# Designing a minibinder against a histidine phosphatase family protein

The target was a histidine phosphatase family protein from uncultured Litoreibacter sp.

Target sequence: MTIHLIRHGQSEFNAAFTGAGDPMIFDAPLTELGQSQARATRARAAALGIEDILCSPLTRAIQTARLIFPQRQISVEPETREHLGHSCDIGISPSRLSRSFPDMTFDHLPQIWWHQGPENEYGVPVEPQDIFAARMARLARALHARQTRPLAVVCHGHVIRELTGIDPNNCDIVELTA

Starting binder sequence: MRISPEDLAVVADYVQRLLEGRVDDDDDEAVFALLDRIFRKYPVSQFYAIFASDPLEDAFFELLRRLHAYRQRH

Folding the sequences together gives this model.
């Protein structure tokens, strides 16, 4: 009985990022390529027999989850959000999420559910590594405590790397062991 | 530090103008010089907490993009 971590498809932030600065694309959605990547992942995901689906409340993760698992119930888990490092890792309010995704539940989220703290030159509240590591330890315990398996978690690159040591490409599926 | 009513009014006015499409392609240098001074006084998070609602969020994000562009020129 396994836990599968899935990185979201290419986002508008991924496509714009050159490494020279923050392109200031908040809660970036999927590109057309990112949507194609997610659709192409359906067959692999179906073969895993997924019984329970979690995703991050960041728009790119929700879009990916809905494309990989069409017509499935998907639960939003805020602890699966990306390591806050750039503008795209700042989210939107539960009311705005409900308008964008009216068939999903967001009422368990606070108005601001991402990391808050000292801000960089772009106004981004960069999450310190020790705070992120503690959050990932809590997430790992919560994932292992879930009874329904196989479990899929649609999330982000730094989350998967922290939990597994593997640096995923967009829409890679990485097994969480131990 | 709480945002003064004067400073909040300036930010809110610009957010409203963005929401209504009442901003020019050409920057108003004086407006952004004032906005830059305001955003140096308070964490961005205080303004986001005020503007984190539909439909204001997208306009507020656009204000931040324009402020960043202004800062890059200055």
């Amino acid at each position: 009985m396994t836990i599968h971590l899935i990185r979201h498809g290419q986002s508008e932030f991924n496509a714009a990022f050159t490494g020279a600065g923050d392109p200031m694309i908040f809660d970036a959605p999927l590109t057309e390529l990112g949507q194609s990547q997610a659709r192409a992942t359906r067959a692999r995901a179906a073969a895993l027999g997924i019984e329970d689906i979690l995703c991050s409340p960041l728009t790119r993760a929700i879009q990916t989850a809905r494309l990989i698992f069409p017509q499935r119930q998907i639960s939003v888990e805020p602890e699966t959000r990306e390591h806050l490092g750039h503008s795209c890792d700042i989210g939107i309010s539960p009311s705005r999420l409900s308008r964008s995704f009216p068939d999903m539940t967001f009422d368990h989220l606070p108005q601001i559910w991402w990391h808050q703290g000292p801000e960089n030159e772009y106004g981004v509240p960069v999450e310190p590594q020790d705070i992120f590591a503690a959050r990932m330890a809590r997430l790992a315990r919560a994932l292992h405590a879930r009874q329904t398996r196989p479990l899929a978690v649609v999330c982000h690159g730094h989350v998967i790397r922290e939990l597994t040591g593997i640096d995923p490409n967009n829409c890679d599926i990485v097994e969480l062991t131990a | 530090m709480r945002i003064s009513p004067e400073d909040l009014a300036v930010v809110a006015d610009y957010v409203q103008r963005l929401l209504e499409g009442r901003v020019d392609d050409d920057d108003d240098e004086a407006v952004f010089a004032l906005l830059d001074r305001i955003f140096r006084k308070y964490p961005v998070s205080q303004f986001y907490a005020i503007f984190a609602s539909d439909p204001l969020e997208d306009a507020f994000f656009e204000l931040l993009r324009r402020l960043h562009a202004y800062r890059q020129r200055h």

All structures and binding effects described here were computed, not measured.

## Trial 1: P43D and E57K

The binder's loop residue Pro43 only grazed target Glu119. Its Glu57, in helix 4, lay against target Ile92 and Arg96 and hydrogen-bonded to Ser93. The predicted result was a regression from the starting design, which remained the working design. The variant could not be placed reliably on the target. Charge repulsion was plausible at either site, with aspartate near Glu119 and lysine near Arg96.

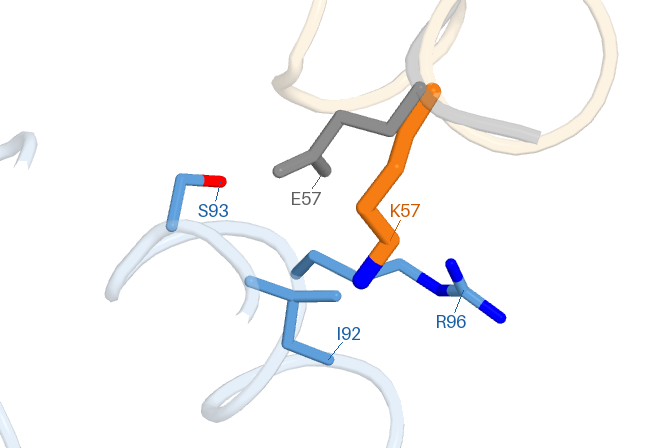
E57K laid onto the earlier design's pose near target Ile92, Ser93 and Arg96, with the old side chain gray, the new one orange and target residues blue. Only one of the repeated predictions is pictured each time, with dashes for its possible hydrogen bonds; only those that persist from model to model count as bonds in the text.

## Trial 2: Y48V and S53V

Binder Tyr48, in helix 3, brushed target Ile112, and the binder's loop residue Ser53 brushed target Ser93. Our calculations indicated that the pair disfavored complex formation, and it was dropped. No dependable binding geometry emerged. Such light contacts explained little, though losing the aromatic ring or stiffening the loop may have mattered.

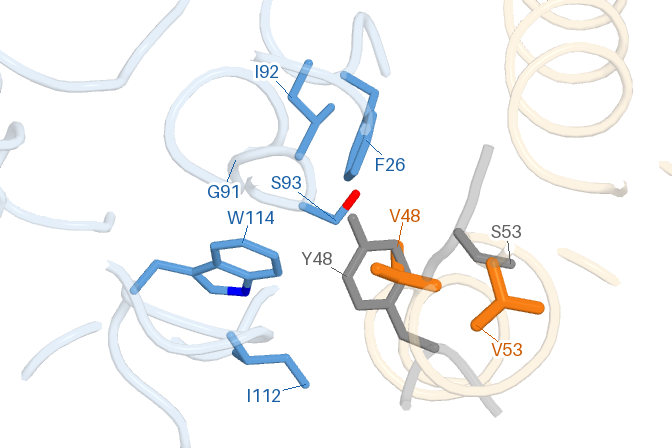
Y48V and S53V with target Phe26, Gly91, Ile92, Ser93, Ile112 and Trp114.

## Trial 3: P43R

Binder Pro43 made only glancing contact with target Glu119. With P43R, the complex was predicted to be tighter, and this became the working design. Arg43 rested against target Gly117 and Glu119, while binder Glu57 gained a salt bridge to target Arg96. A long, positive side chain probably suited this acidic spot, although it formed no salt bridge itself.

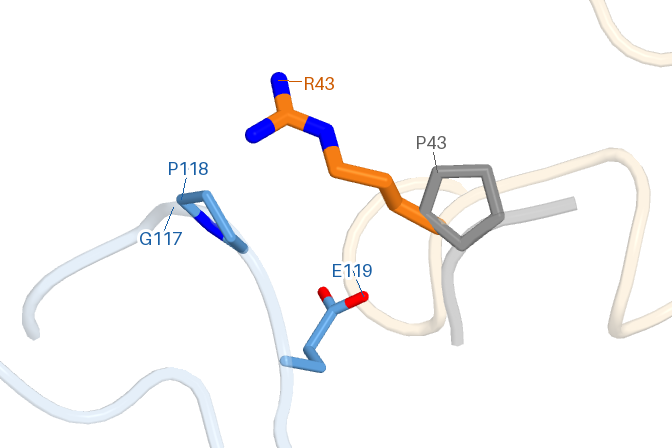
P43R beside target Gly117, Pro118 and Glu119.

## Trial 4: F61L

Binder Phe61, in helix 4, sat against target Phe26 and Ile92. The prediction for F61L was a large step back from the working design, and phenylalanine stayed. The binder had no trustworthy placement. Leucine is also hydrophobic, so this patch likely needed the broad face of an aromatic ring.

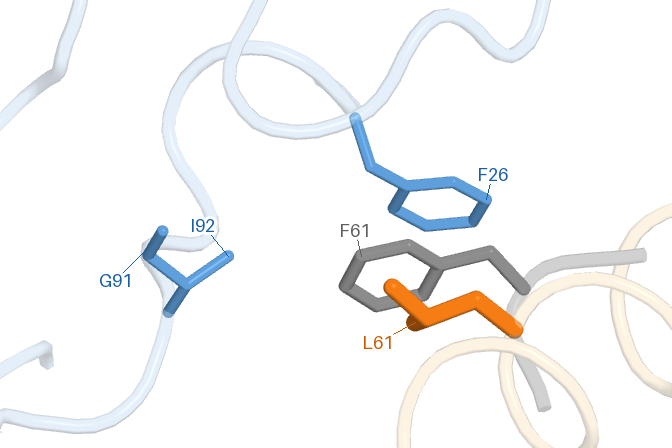
F61L near target Phe26, Gly91 and Ile92.

## Trial 5: S45Q

Binder Ser45, in helix 3, hydrogen-bonded to target Glu119 through its backbone and side chain. Calculations indicated that S45Q favored complex formation, and it was carried forward. Gln45 kept the backbone bond and reached target Gln116 and Pro125. That added packing apparently outweighed the loss of serine's side-chain bond and of the salt bridge from binder Glu57 to target Arg96.

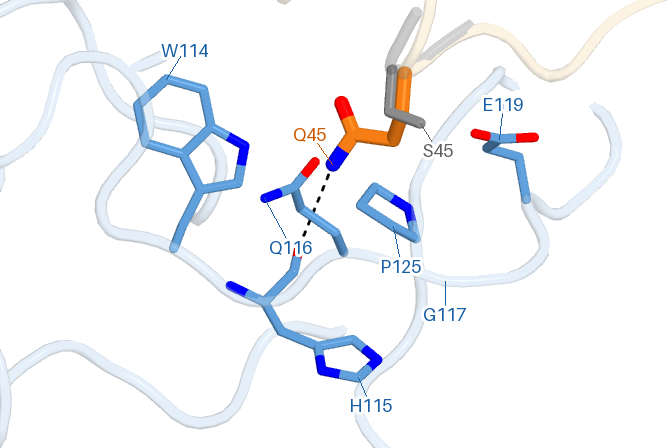
S45Q with target Trp114, His115, Gln116, Gly117, Glu119 and Pro125.

## Trial 6: E57P and L64K

In binder helix 4, Glu57 hydrogen-bonded to target Ser93 and touched Ile92 and Arg96, while Leu64 leaned on target Phe26. With both mutations, the modelled complex was much weaker, and neither was kept. Its arrangement was uncertain. Proline removed the carboxylate and may have distorted the helix, while lysine brought charge to a hydrophobic contact.

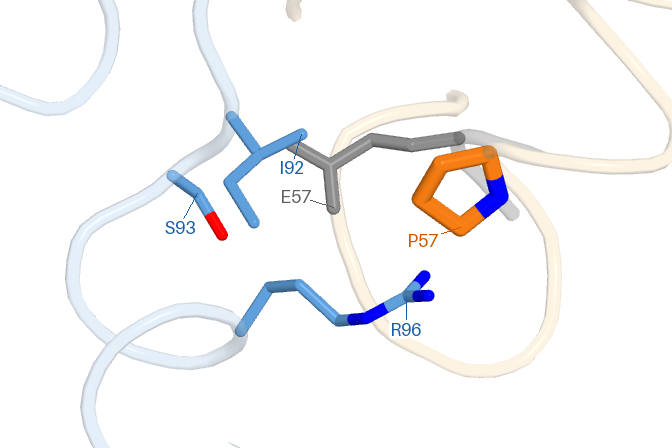
E57P near target Ile92, Ser93 and Arg96.

## Trial 7: A52Y and R65M

The binder's loop residue Ala52 touched target Gln111 and bonded to it through the backbone. Binder Arg65, in helix 4, lay against target Met24 and hydrogen-bonded to its backbone. The computed outcome was a severe regression, leaving the working design unchanged. No convincing complex was obtained. Tyrosine may have crowded the loop, and methionine could not replace arginine's hydrogen bond, but these effects were not separable.

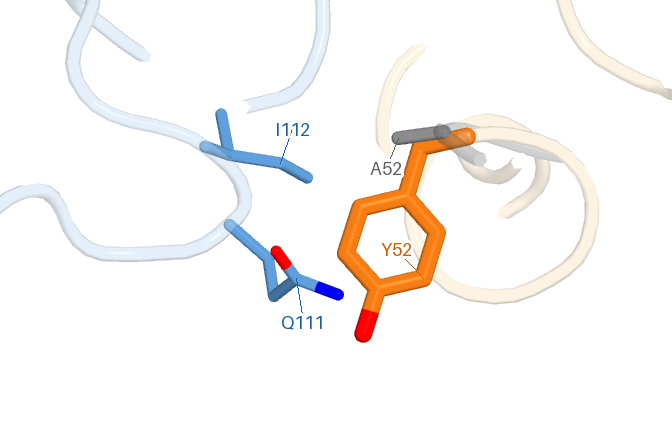
A52Y beside target Gln111 and Ile112.

## Trial 8: V23A and A52V

The binder's loop residue Val23 had no persistent target contact, while its Ala52 touched and hydrogen-bonded to target Gln111. Our calculations indicated that the pair strongly favored complex formation, and both entered the working design. Ala23 also made no lasting contact. Val52 kept the backbone bond and packed against target Ile112, suggesting that a compact hydrophobic group fitted here, although an indirect contribution from V23A could not be excluded. Binder Arg65 lost its bond to target Met24.

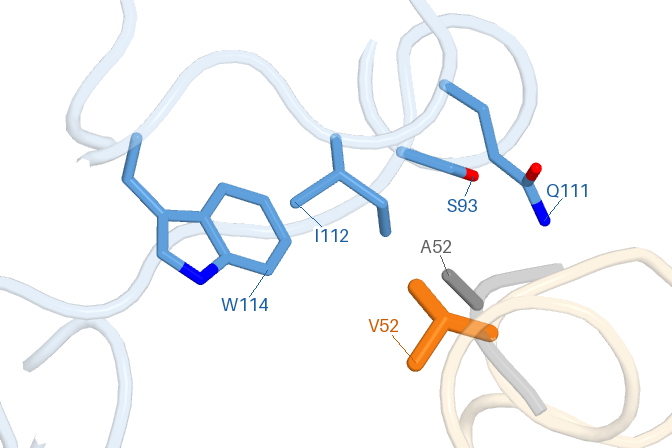
A52V with target Ser93, Gln111, Ile112 and Trp114.

## Trial 9: D54G and E57D

The binder's loop residue Asp54 formed a salt bridge with target Arg99, and its Glu57 hydrogen-bonded to the backbone and side chain of target Ser93. When both were changed, predicted binding was far weaker, so the pair was discarded. Gly54 made a backbone bond to target Arg96, and Asp57 formed a salt bridge with that same arginine. These gains seemingly could not replace the links to Arg99 and Ser93. Aspartate kept glutamate's charge but probably lacked its reach.

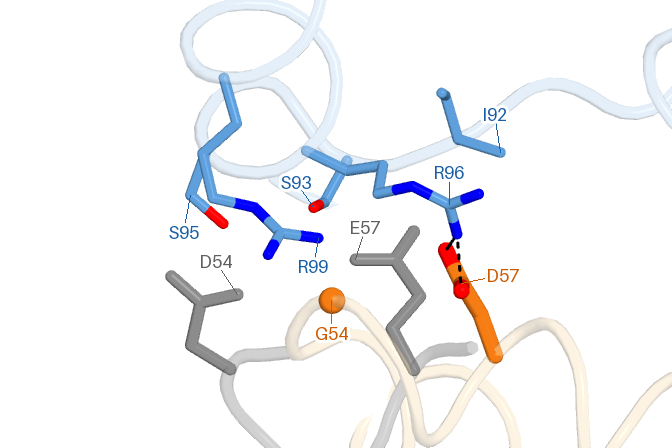
E57D and D54G with target Ile92, Ser93, Ser95, Arg96 and Arg99.

## Trial 10: R65T

Binder Arg65 now rested on target Phe26. R65T was predicted to fall behind the working design and was not retained. Thr65 only skimmed target Met24 and Phe26. Threonine was probably too short to supply the packing of arginine's long side chain.

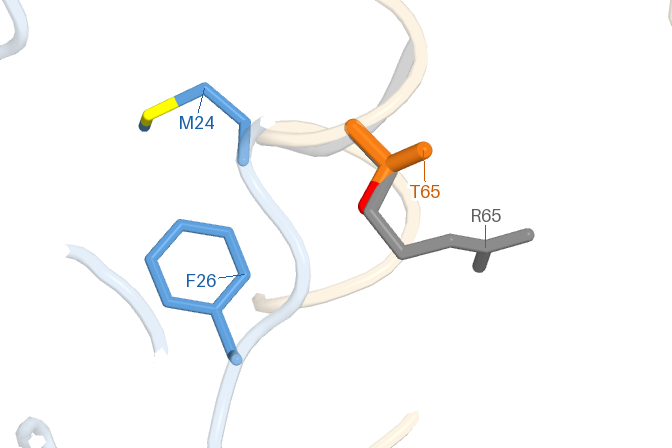
R65T near target Met24 and Phe26.

## Trial 11: D54T

Binder Asp54 paired with the positive charge of target Arg99. Calculations indicated that D54T strongly disfavored complex formation, and aspartate stayed. Thr54 held no stable contact, and nearby binder Val52 lost its backbone bond to target Gln111. This single mutation suggested that the salt bridge helped seat the whole loop.

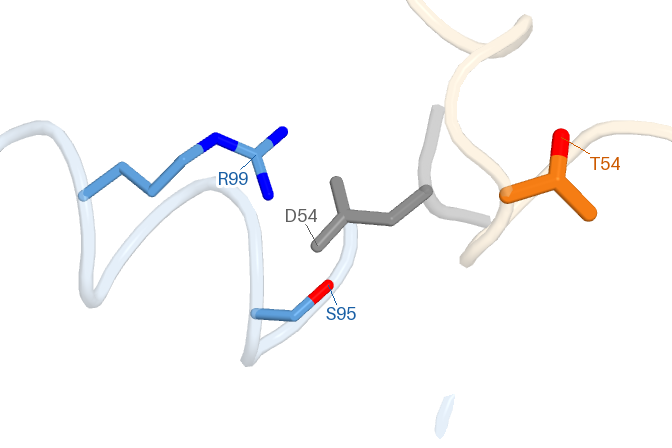
D54T beside target Ser95 and Arg99.

## Trial 12: Y48S and E57R

Binder Tyr48 now packed against target Ile112 and Trp114, while binder Glu57 bonded to target Ser93 and lay against Arg96. With these mutations, the complex was expected to be much weaker, and both were set aside. The binder's position could not be established. Serine removed a large packing surface and arginine put like charges together, either of which could have been responsible.

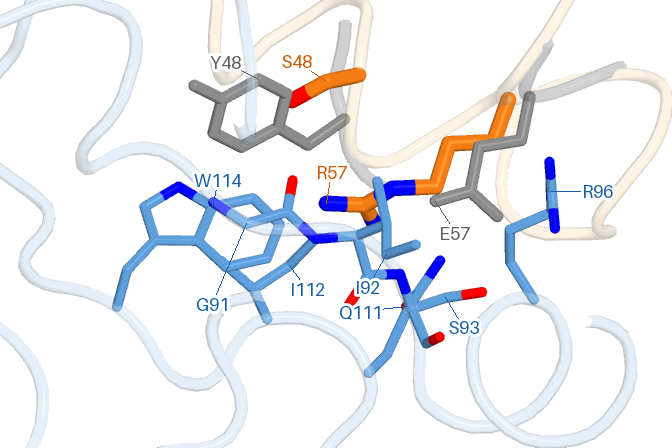
E57R and Y48S laid onto the earlier design's pose, with target Gly91, Ile92, Ser93, Arg96, Gln111, Ile112 and Trp114.

## Trial 13: S53A and L64Y

Binder Ser53 lightly touched target Gln111, and binder Leu64 rested on target Phe26. The pair was a large predicted regression, and the working design stood. Ala53 remained a marginal contact, whereas Tyr64 packed against target Met24 and Phe26 and hydrogen-bonded to the backbone of Tyr122. Binder Asp58 stopped packing against target Arg96, but the contacts did not explain so large a decline.

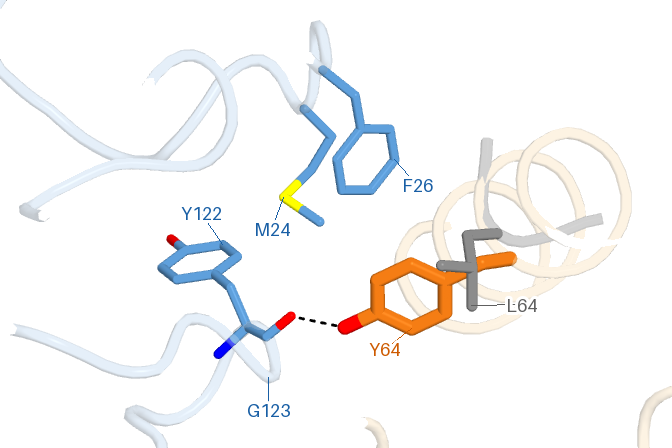
L64Y with target Met24, Phe26, Tyr122 and Gly123.

## Trial 14: D58F

Binder Asp58, in helix 4, formed salt bridges with target Arg96 and Arg99. Our calculations indicated that D58F disfavored complex formation, so it was left out. Phe58 packed against target Ile92 and Arg96, and binder Asp54 picked up a salt bridge to Arg96. Farther away, binder Gln45 lost side-chain contact with target Glu119. The ring's packing apparently did not repay the loss of charge beside the arginines.

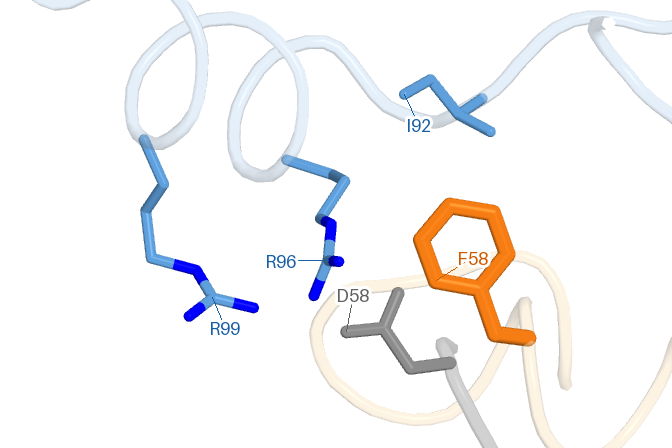
D58F near target Ile92, Arg96 and Arg99.

## Trial 15: E57F

Binder Glu57 hydrogen-bonded to target Ser93 and packed against Ser93 and Arg96. When E57F was introduced, the modelled complex was far weaker, and glutamate was retained. Phe57 scarcely reached either residue, and binder Val52 lost its bond to target Gln111. The likely cost was the carboxylate's hydrogen bonding, which a nonpolar ring cannot reproduce.

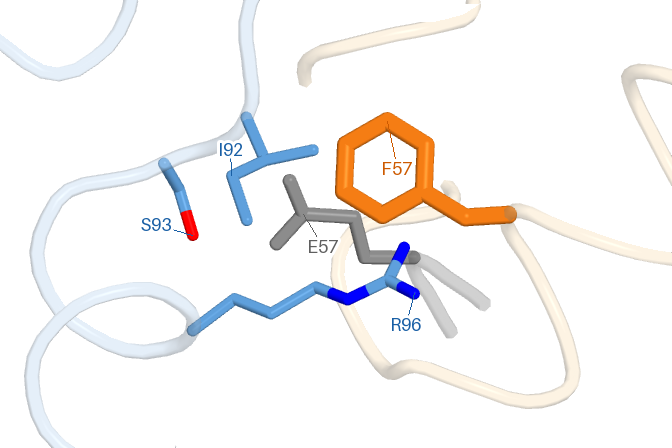
E57F near target Ile92, Ser93 and Arg96.

## Trial 16: A49Q and F61Y

Binder Ala49, in helix 3, now only brushed target Gln111, while binder Phe61 lay against target Phe26 and Ile90. The prediction was an improvement on the working design, and both mutations were adopted. Gln49 made a backbone bond to Gln111, as alanine had in the starting design. Tyr61 preserved the ring's packing and added a hydrogen bond to the backbone of target Gly91. That hydroxyl offered a plausible explanation, but neither mutation was tried alone.

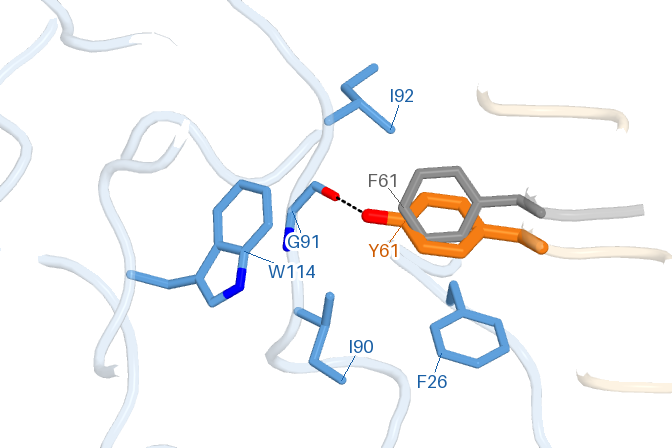
F61Y with target Phe26, Ile90, Gly91, Ile92 and Trp114.

## The final design

The best design overall carried V23A, P43R, S45Q, A49Q, A52V and F61Y. It was predicted to bind far better than the starting design, with a confidently modelled interface.

Final binder sequence: MRISPEDLAVVADYVQRLLEGRADDDDDEAVFALLDRIFRKYRVQQFYQIFVSDPLEDAFYELLRRLHAYRQRH

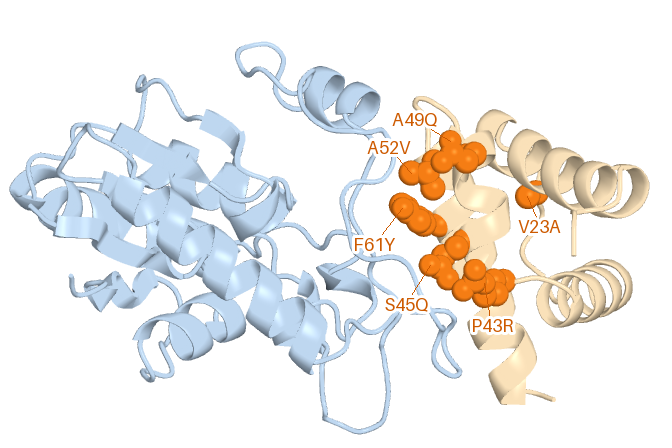
The whole final complex, with the target pale blue, the binder pale orange and side chains that differ from the start as orange spheres.

## What this target wanted from a binder

The predictions favored acidic binder residues facing target Ser93, Arg96 and Arg99: Asp54 and Asp58 for salt bridges, and Glu57 for hydrogen bonds to Ser93. Every variant that replaced one of these fared worse, as did the charge-preserving E57D when paired with D54G.

Against target Phe26 and Ile90, they favored an aromatic ring at binder position 61, with tyrosine also reaching the Gly91 backbone. Binder Leu64 and the unmutated His68 extended this face toward target Met24 and Tyr122. Near target Ile112 and Trp114, the preferred design used Tyr48 and the compact Val52, though both positions were only varied alongside other mutations. Around target Glu119, the long polar side chains of binder Arg43 and Gln45 were favored, with the backbone of positions 44 and 45 supplying hydrogen bonds.

The predictions argued against removing or reversing the acidic charges, replacing the ring at position 61 with leucine, or shortening Arg65 to threonine. Less certainly, they argued against tyrosine at 52 or 64, where added bulk came with poorer predicted binding.